The target is the YCII-related domain-containing protein from Nakamurella.

Target sequence: MPVFAVLYDYAKESDAGRDQHRPAHREFLGSLTGPVTALATGPWGDEPAGALIIVEGPSAGEVAAKLDDDPFQVQQLISARRIREWTQVKGPWA

Starting nanobody: QVQLQESGGGLVQAGGSLRLSCKASGIIVESAYMTWYRQAPGKERELVALIMRSGIIFTVDSVKGRFTISRDNVQNTVYLEMNNLKPEDTAVYYCNANRTADGSRYWGQGTQVTVSS

A model of the two together, with the target as the first chain:
């Protein structure tokens, strides 16, 4: 099954909103157990603020449709979302 | 035209129960991301509970086990069942809908919940 790298850029001045909604966001990501499955998630360690999510799913379209329900997306805390198919050469999901 | 109308608020003694309703028109609650917020005087509006389009629910820790969100897709209504109420739960409670298809957001007028000790 294809794997995708999903890159979030967080909206400017979204810190308070993300703090408020982070527990719901984490609940949402934990619920992704198939057919769209979240394999890894985490924020960048640097600026600009954002996150990487590694997702397994049938297609980029189905991944996007599922991620439209992310509390961070719904609350307009994400200014840009990029979804790129990713081939793992070395790593825990190979 | 989208309207959200909260009801079921009122005055209750500590330990009591209330059921808030959010009746929607012009939007289908099953197709929306539905949230309850509350705002106490002098405080910022805070998240209480939500139900996603998928039916996944989330409730903040401060009310977990006491408050339950649900929806009735036939009645097009979202509920907040509040049990074992405490004076700290005193606030205006707001229903919020996000129509995920176009990103539109809608708010009710709020309903007052007052918990006396």
């Amino acid at each position: 099954m294809p794997v995708f790298a999903v890159l979030y850029d967080y909206a400017k001045e979204s810190d308070a909103g993300r703090d408020q909604h982070r527990p719901a966001h984490r609940e949402f990501l934990g619920s992704l157990t198939g057919p769209v499955t979240a394999l890894a998630t985490g924020p960048w360690g640097d600026e600009p603020a954002g996150a990487l999510i590694i997702v397994e799913g049938p297609s980029a379209g189905e991944v996007a449709a599922k991620l439209d329900d992310d509390p961070f997306q719904v609350q307009q805390l994400i200014s840009a979302r990029r979804i790129r198919e990713w081939t793992q050469v070395k790593g825990p999901w190979a | 035209q989208v309207q959200l109308q909260e009801s079921g608020g009122g005055l209750v003694q500590a330990g009591g129960s209330l059921r808030l309703s959010c009746k929607a028109s012009g939007i289908i609650v099953e197709s929306a991301y539905m949230t309850w917020y509350r705002q106490a005087p002098g405080k910022e509006r805070e998240l209480v509970a939500l139900i996603m389009r998928s039916g996944i629910i989330f409730t903040v820790d401060s009310v977990k086990g006491r408050f339950t969100i649900s929806r009735d897709n036939v009645q097009n209504t979202v509920y907040l069942e509040m049990n074992n109420l405490k004076p700290e739960d005193t606030a205006v409670y707001y229903c919020n809908a996000n129509r995920t298809a176009d990103g539109s957001r809608y708010w009710g007028q709020g309903t007052q919940v007052t918990v006396s000790s």

Every structure here was modelled, and every effect on binding was judged by computer from the predicted interface; nothing was measured at the bench.

## Variant 1: G to K at position 103

We began in CDR3, counting residues straight along the chain. The mutation was G to K at position 103. The old G103 made a hydrogen bond through its backbone to the target's Q76.

Note: G to K at position 103 was expected to strengthen the complex with the target, so this variant became the incumbent. K103 now made only light contact with the target's Q73 and Q76. Elsewhere, the binder's L47 gained a backbone hydrogen bond to Q20, while N98 lost its hydrogen bond to the backbone of V74. The likely reason is that a long, polar side chain suits a neighborhood of glutamines, though such light contacts explain only part of the gain.

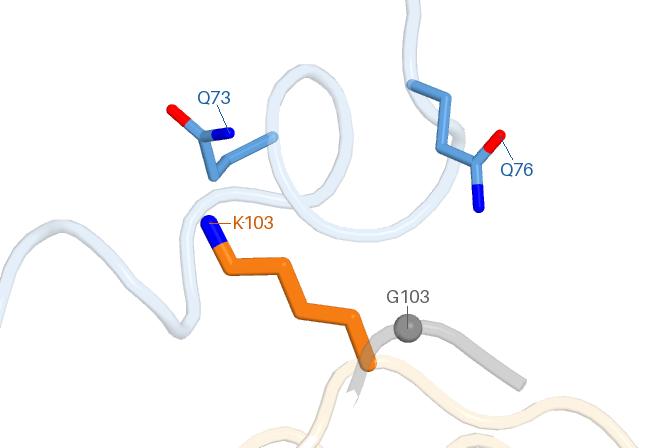
Close-up of G to K at position 103, with the old side chain in gray, the new one in orange and the target's Q73 and Q76 in blue. Only one of the repeated predictions is pictured each time, with dashes for its possible hydrogen bonds; the description keeps to bonds found in a majority of the models.

## Variant 2: R to L at position 105

Next came R to L at position 105, also in CDR3. R105 had been hydrogen bonded to the target's Q75.

Given this mutation, the variant was expected to fall far short of the incumbent, which stayed in place. L105 held no steady contact with the target. N98 recovered its hydrogen bond to the backbone of V74, but that evidently did not compensate. The probable cause is simple: leucine's side chain cannot hydrogen bond, so it could not replace arginine beside a polar glutamine.

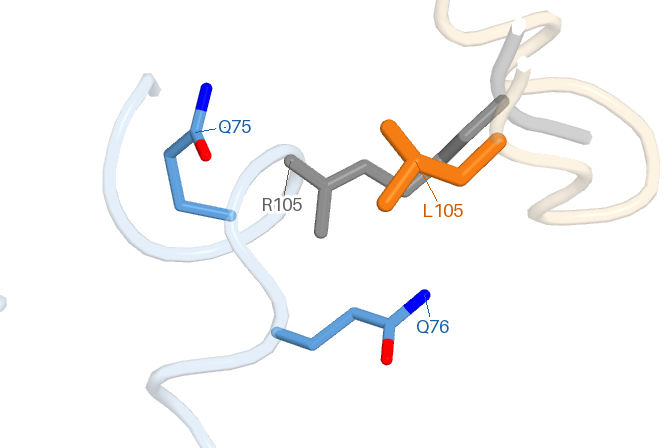
Close-up of R to L at position 105, with the target's Q75 and Q76.

## Variant 3: I to L at position 56, N to Y at position 98

Two mutations came together here: I to L at position 56 in CDR2, and N to Y at position 98 in CDR3. I56 had rested against the target's S31, and N98 against V74.

Together, the two were predicted to make binding stronger, and the variant became the new incumbent. L56 still sat against S31, and Y98 still sat against V74. Around them, the binder's F58 gained contact with E27, and the side chain of R105 switched its hydrogen bond from Q75 to the backbone of V74. Tyrosine may simply have offered V74 a larger surface than asparagine did, but the two mutations were never separated, so neither can claim the credit.

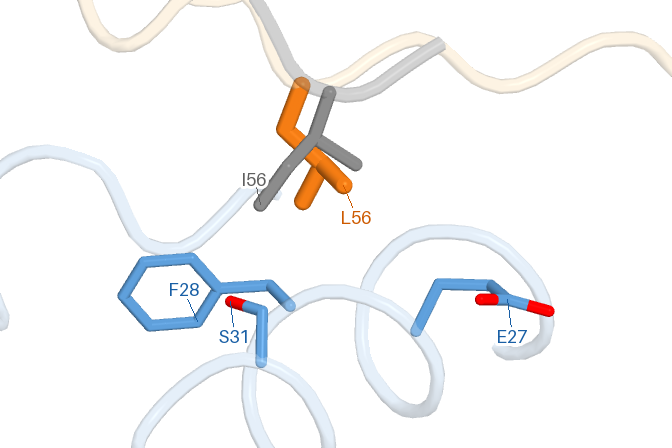
Close-up of I to L at position 56, with the target's E27, F28 and S31.

## Variant 4: Y to L at position 33

We moved to CDR1, with Y to L at position 33. Y33 had been in contact with two nonpolar target residues, P71 and V74.

What this mutation did, basically, was reduce predicted binding, and by a large margin. The incumbent stayed. L33 kept V74 but lost P71. Nearby, L56 picked up contact with E27 as F58 let go of it. Leucine is greasy enough for this patch, but it is smaller than tyrosine and has no ring, so it probably covered less of the target in this setting, with Y98 close by in the sequence of contacts on V74.

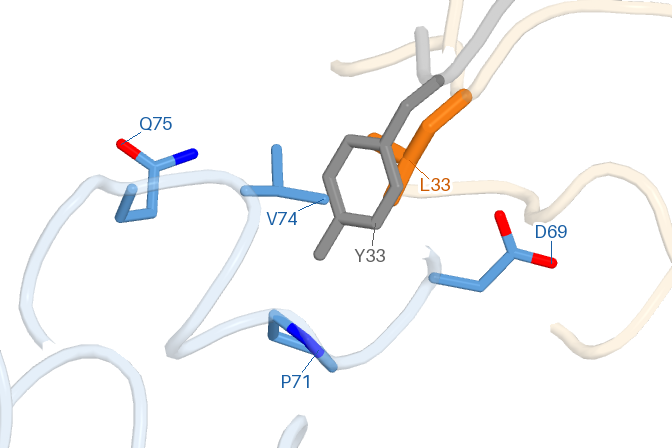
Close-up of Y to L at position 33, with the target's D69, P71, V74 and Q75.

## Variant 5: Y to L at position 33, R to L at position 105

This variant paired Y to L at position 33 with R to L at position 105. In the incumbent, Y33 touched P71 and V74, while the side chain of R105 was hydrogen bonded to the backbone of V74.

Note: the pair was expected to weaken the complex with the target severely, and the incumbent held. The model could not place either new leucine with confidence, so there were no new contacts to interpret. Losing arginine's polar, charged group probably hurt here too, but the pair alone cannot say how much each mutation cost.

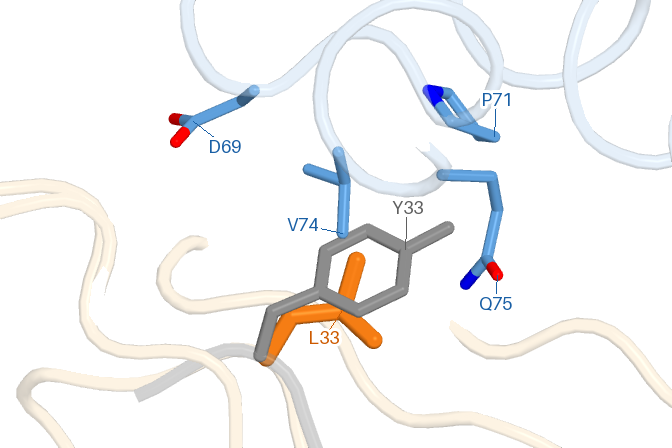
Close-up of Y to L at position 33 in the paired variant, with the target's D69, P71, V74 and Q75.

## Variant 6: R to I at position 53

Back in CDR2, the mutation was R to I at position 53. R53 had formed a salt bridge with the target's D69.

Given this mutation, the variant was expected to fall short of the incumbent, which was kept. I53 made a backbone hydrogen bond to D69. M52 moved into contact with D69 as well, and S54 hydrogen bonded to it through both backbone and side chain. Even so, the prediction was worse, probably because isoleucine has no positive charge to pair with the aspartate.

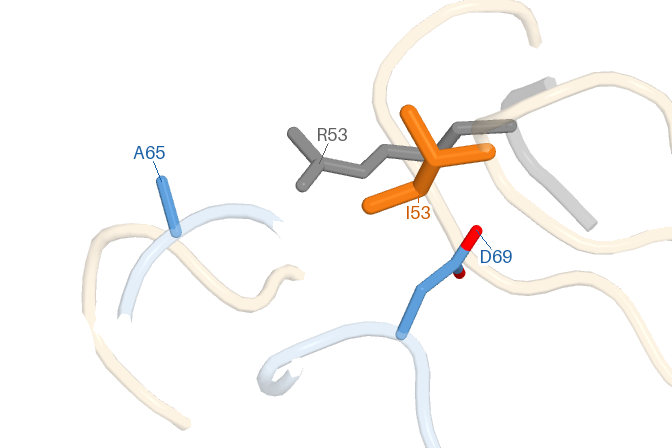
Close-up of R to I at position 53, with the target's A65 and D69.

## Variant 7: Y to H at position 33, Y to H at position 98

Here two tyrosines became histidines, at positions 33 and 98. Y33 had covered P71 and V74, and Y98 had also leaned on V74.

The double change was predicted to make binding much weaker, so the incumbent stayed. Neither histidine had a reliable modelled position. Histidine is smaller and more polar than tyrosine, which probably suits a proline and a valine less well, though the two changes cannot be told apart.

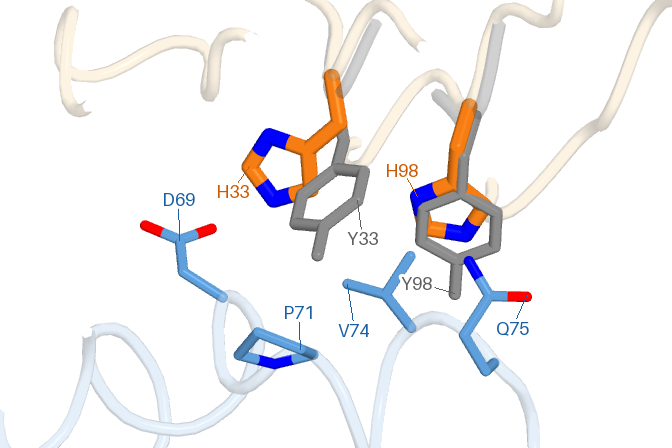
Close-up of Y to H at positions 33 and 98, with the target's D69, P71, V74 and Q75.

## Variant 8: Y to M at position 33, R to K at position 53

This one combined Y to M at position 33 with R to K at position 53. Y33 had been against P71 and V74, and R53 had its salt bridge with D69.

What the pair did, basically, was cut predicted binding heavily, and the incumbent was retained. Yet M33 still touched P71 and V74, and K53 still formed a salt bridge with D69. The contacts do not explain this drop, and we cannot say which mutation was responsible.

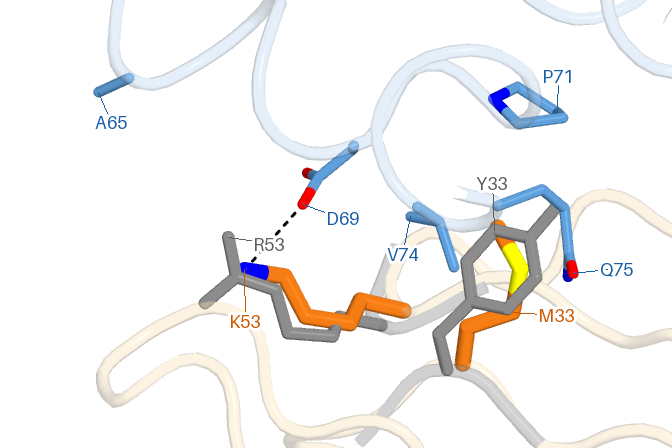
Close-up of Y to M at position 33 and R to K at position 53, with the target's A65, D69, P71, V74 and Q75.

## Variant 9: Y to M at position 33, R to L at position 105

Y to M at position 33 returned, this time with R to L at position 105. The old Y33 touched P71 and V74, and the old R105 side chain was hydrogen bonded to the backbone of V74.

Note: this pair was expected to weaken the complex with the target by a wide margin. The incumbent stayed. M33 again reached P71 and V74, and L105 settled against Q76. Y37 gained a hydrogen bond to H21, while F58 lost E27. Part of the cost may be the missing arginine hydrogen bond, which leucine's side chain cannot make.

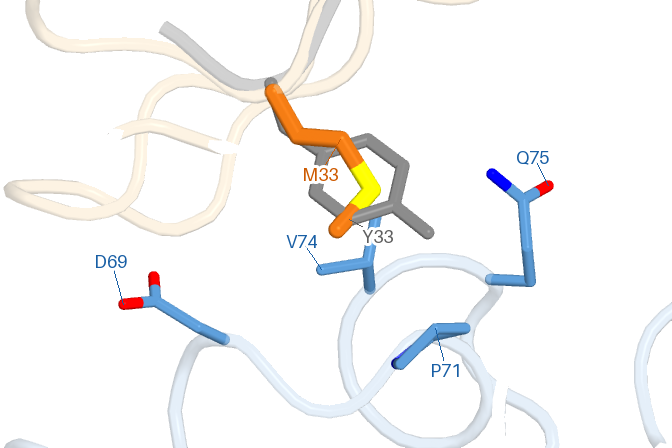
Close-up of Y to M at position 33, with the target's D69, P71, V74 and Q75.

## Variant 10: Y to D at position 33

Now a single mutation, Y to D at position 33, replaced the ring that had rested on P71 and V74.

Given this mutation, the variant was expected to fall far short of the incumbent, which remained. The model gave D33 no dependable position. A small, negatively charged side chain is probably a poor match for two nonpolar residues.

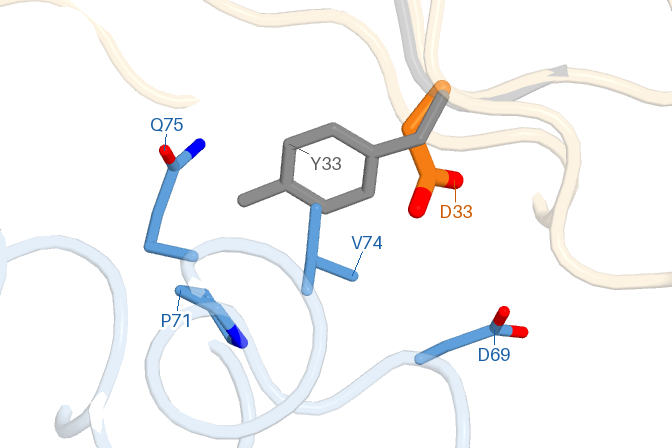
Close-up of Y to D at position 33, laid onto the earlier design's pose, with the target's D69, P71, V74 and Q75.

## Variant 11: L to S at position 50

In CDR2, the mutation was L to S at position 50. L50 had only grazed the target's A24.

The change was predicted to make binding weaker, and the incumbent was kept. S50 had no lasting contact with the target. Serine is smaller and more polar, so it probably had less to offer a nonpolar alanine.

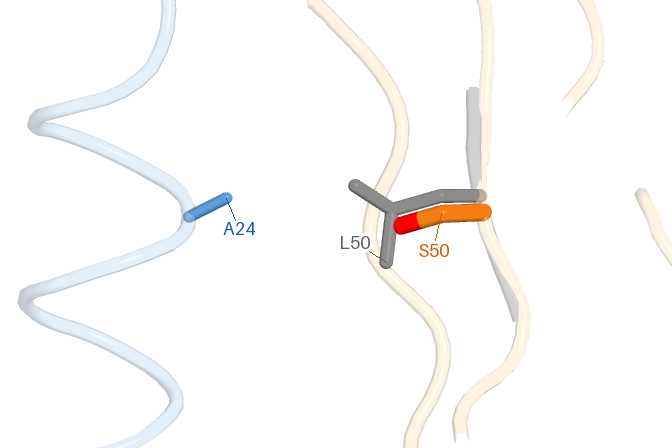
Close-up of L to S at position 50, with the target's A24.

## Variant 12: Y to G at position 33, T to A at position 100

This variant joined Y to G at position 33 with T to A at position 100 in CDR3. Y33 had covered P71 and V74, while T100 had lightly brushed D68 and D69.

What the two did, basically, was sharply reduce predicted binding. The incumbent stayed. G33 made no steady contact, and A100 just reached D68. The side chain of R53 gained a hydrogen bond to the backbone of A65. Glycine has no side chain to cover the nonpolar patch, which probably accounts for some of the loss.

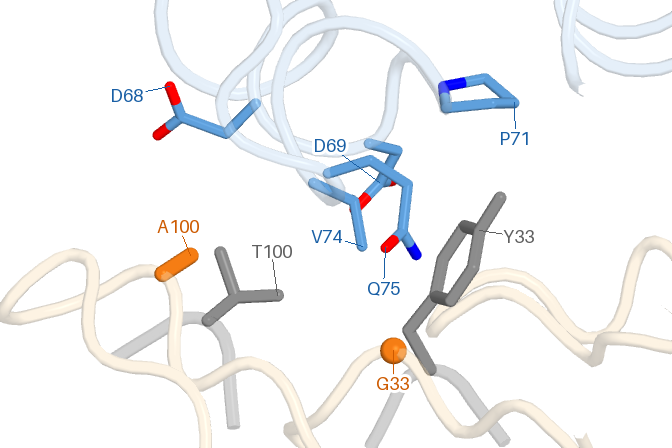
Close-up of Y to G at position 33 and T to A at position 100, with the target's D68, D69, P71, V74 and Q75.

## Variant 13: Y to W at position 33, R to K at position 105

Here Y to W at position 33 came with R to K at position 105. Y33 had touched P71 and V74, and the R105 side chain had been hydrogen bonded to the backbone of V74.

Note: the pair was expected to weaken the complex with the target greatly, leaving the incumbent in place. Neither new side chain could be placed with confidence. Tryptophan is aromatic but bulkier than tyrosine, so size may have been a problem; the contacts cannot confirm it.

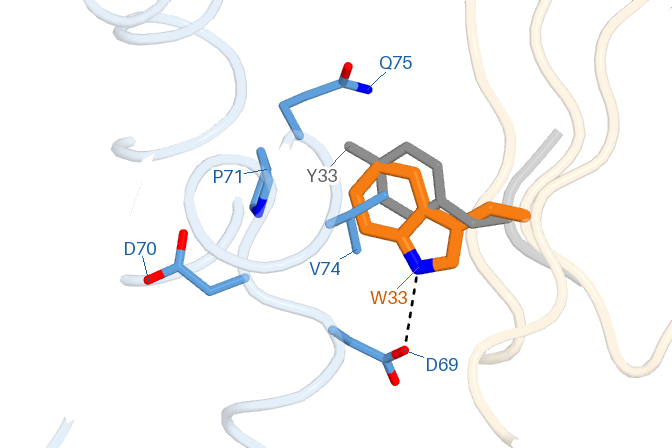
Close-up of Y to W at position 33, with the target's D69, D70, P71, V74 and Q75.

## Variant 14: Y to L at position 33, Y to G at position 98

Y to L at position 33 came back, now alongside Y to G at position 98. Y33 had rested on P71 and V74, and Y98 on V74.

Given these mutations, the variant was expected to surpass the incumbent, and it took over that role. L33 now touched both P71 and V74, while G98 only skimmed V74. Y37 gained a hydrogen bond to H21, R45 gained a backbone hydrogen bond to Q20, and L50 reached P71. In exchange, L56 lost S31, F58 lost E27, and R105 lost its hydrogen bond to the backbone of V74. Since L33 beside Y98 had done badly, the smaller glycine may have let leucine fit. G98 was never tried alone, so the gain belongs to the pair.

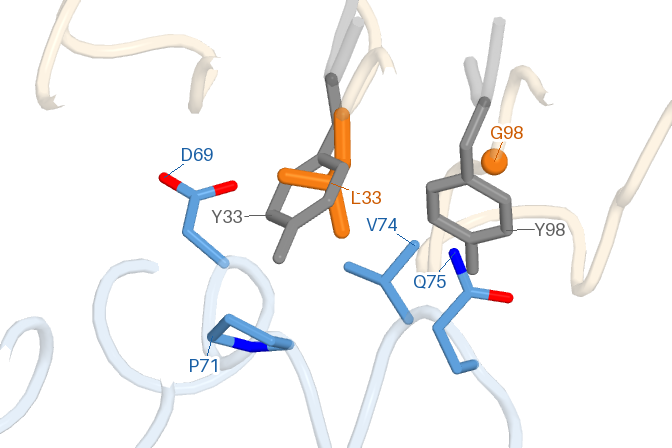
Close-up of Y to L at position 33 and Y to G at position 98, with the target's D69, P71, V74 and Q75.

## Variant 15: S to D at position 31

Next, in CDR1, was S to D at position 31. S31 of the binder had no steady contact with the target.

The mutation was predicted to make binding essentially no different, so the incumbent was kept. D31 had no steady contact either. The added charge probably lay too far from the target to matter much.

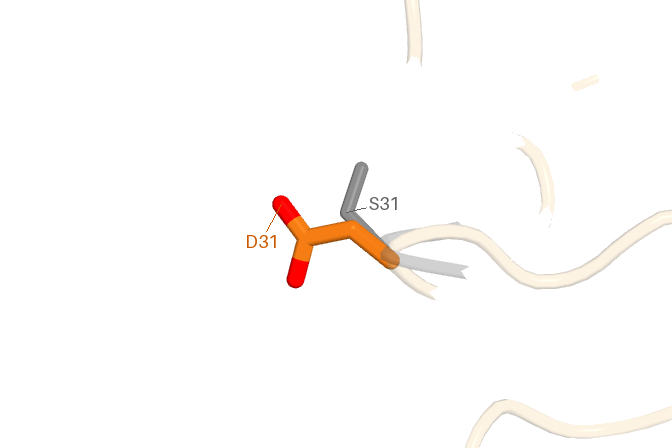
Close-up of S to D at position 31, where no target residue lies close enough to be drawn.

## Variant 16: R to V at position 53, L to A at position 56

This variant combined two CDR2 mutations, R to V at position 53 and L to A at position 56. R53 had both rested against D69 and formed a salt bridge with it, while L56 had lightly touched E27, F28 and S31.

What the pair did, basically, was reduce predicted binding, and the incumbent stayed. V53 still touched D69, but without the salt bridge. A56 had no steady contact, and M52 lost P71. Valine's lack of charge is a likely contributor, though alanine's smaller size may have mattered too.

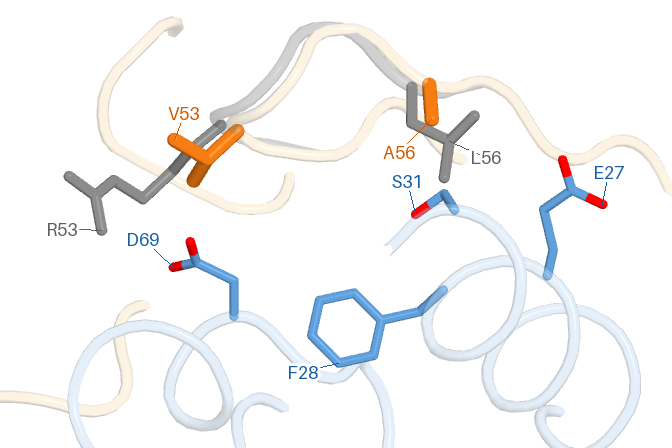
Close-up of R to V at position 53 and L to A at position 56, with the target's E27, F28, S31 and D69.

## Where the design ended up

The best design was the variant with L33 and G98, which also carried K103 and L56 from earlier rounds. It was predicted to bind far better than the starting nanobody.

Final nanobody: QVQLQESGGGLVQAGGSLRLSCKASGIIVESALMTWYRQAPGKERELVALIMRSGLIFTVDSVKGRFTISRDNVQNTVYLEMNNLKPEDTAVYYCNAGRTADKSRYWGQGTQVTVSS

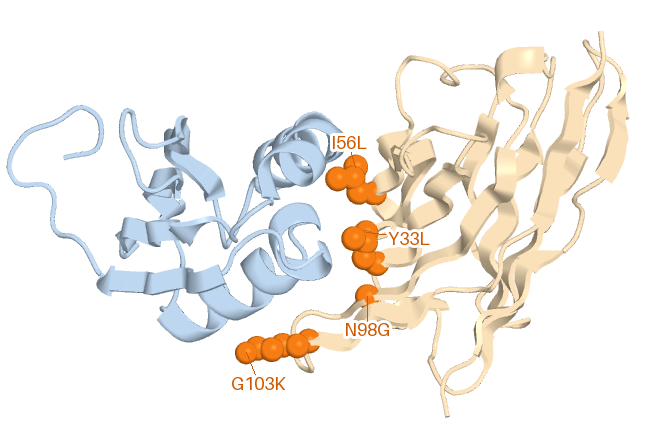
The whole final complex, with the target in pale blue, the binder in pale orange and the side chains that differ from the start as orange spheres.

## What this target wants from a binder

The predictions favor a nonpolar side chain at position 33, facing P71 and V74, but its neighbors matter. L33 did well with G98 and badly with Y98. With Y98 in place, D did badly alone, and M, G and W did badly in combinations; H failed when both tyrosines were changed.

At position 53, they favor a positive charge facing D69. I lost ground alone, and V did so alongside a second change. K kept the salt bridge but was tested only with M33, so it remains an open question.

At position 105, keep R, whose side chain can hydrogen bond around Q75 and V74. L was costly alone; K was tried only with W33. At position 50, L is favored over the smaller, polar S, and at position 103, K over G, near Q73 and Q76. A nonpolar L at position 56 looks reasonable, but it was never tested by itself. Position 31 seems to tolerate D without benefit.

Above all, avoid putting a negative charge against the P71 and V74 patch, avoid removing the positive charge opposite D69, and judge positions 33 and 98 together.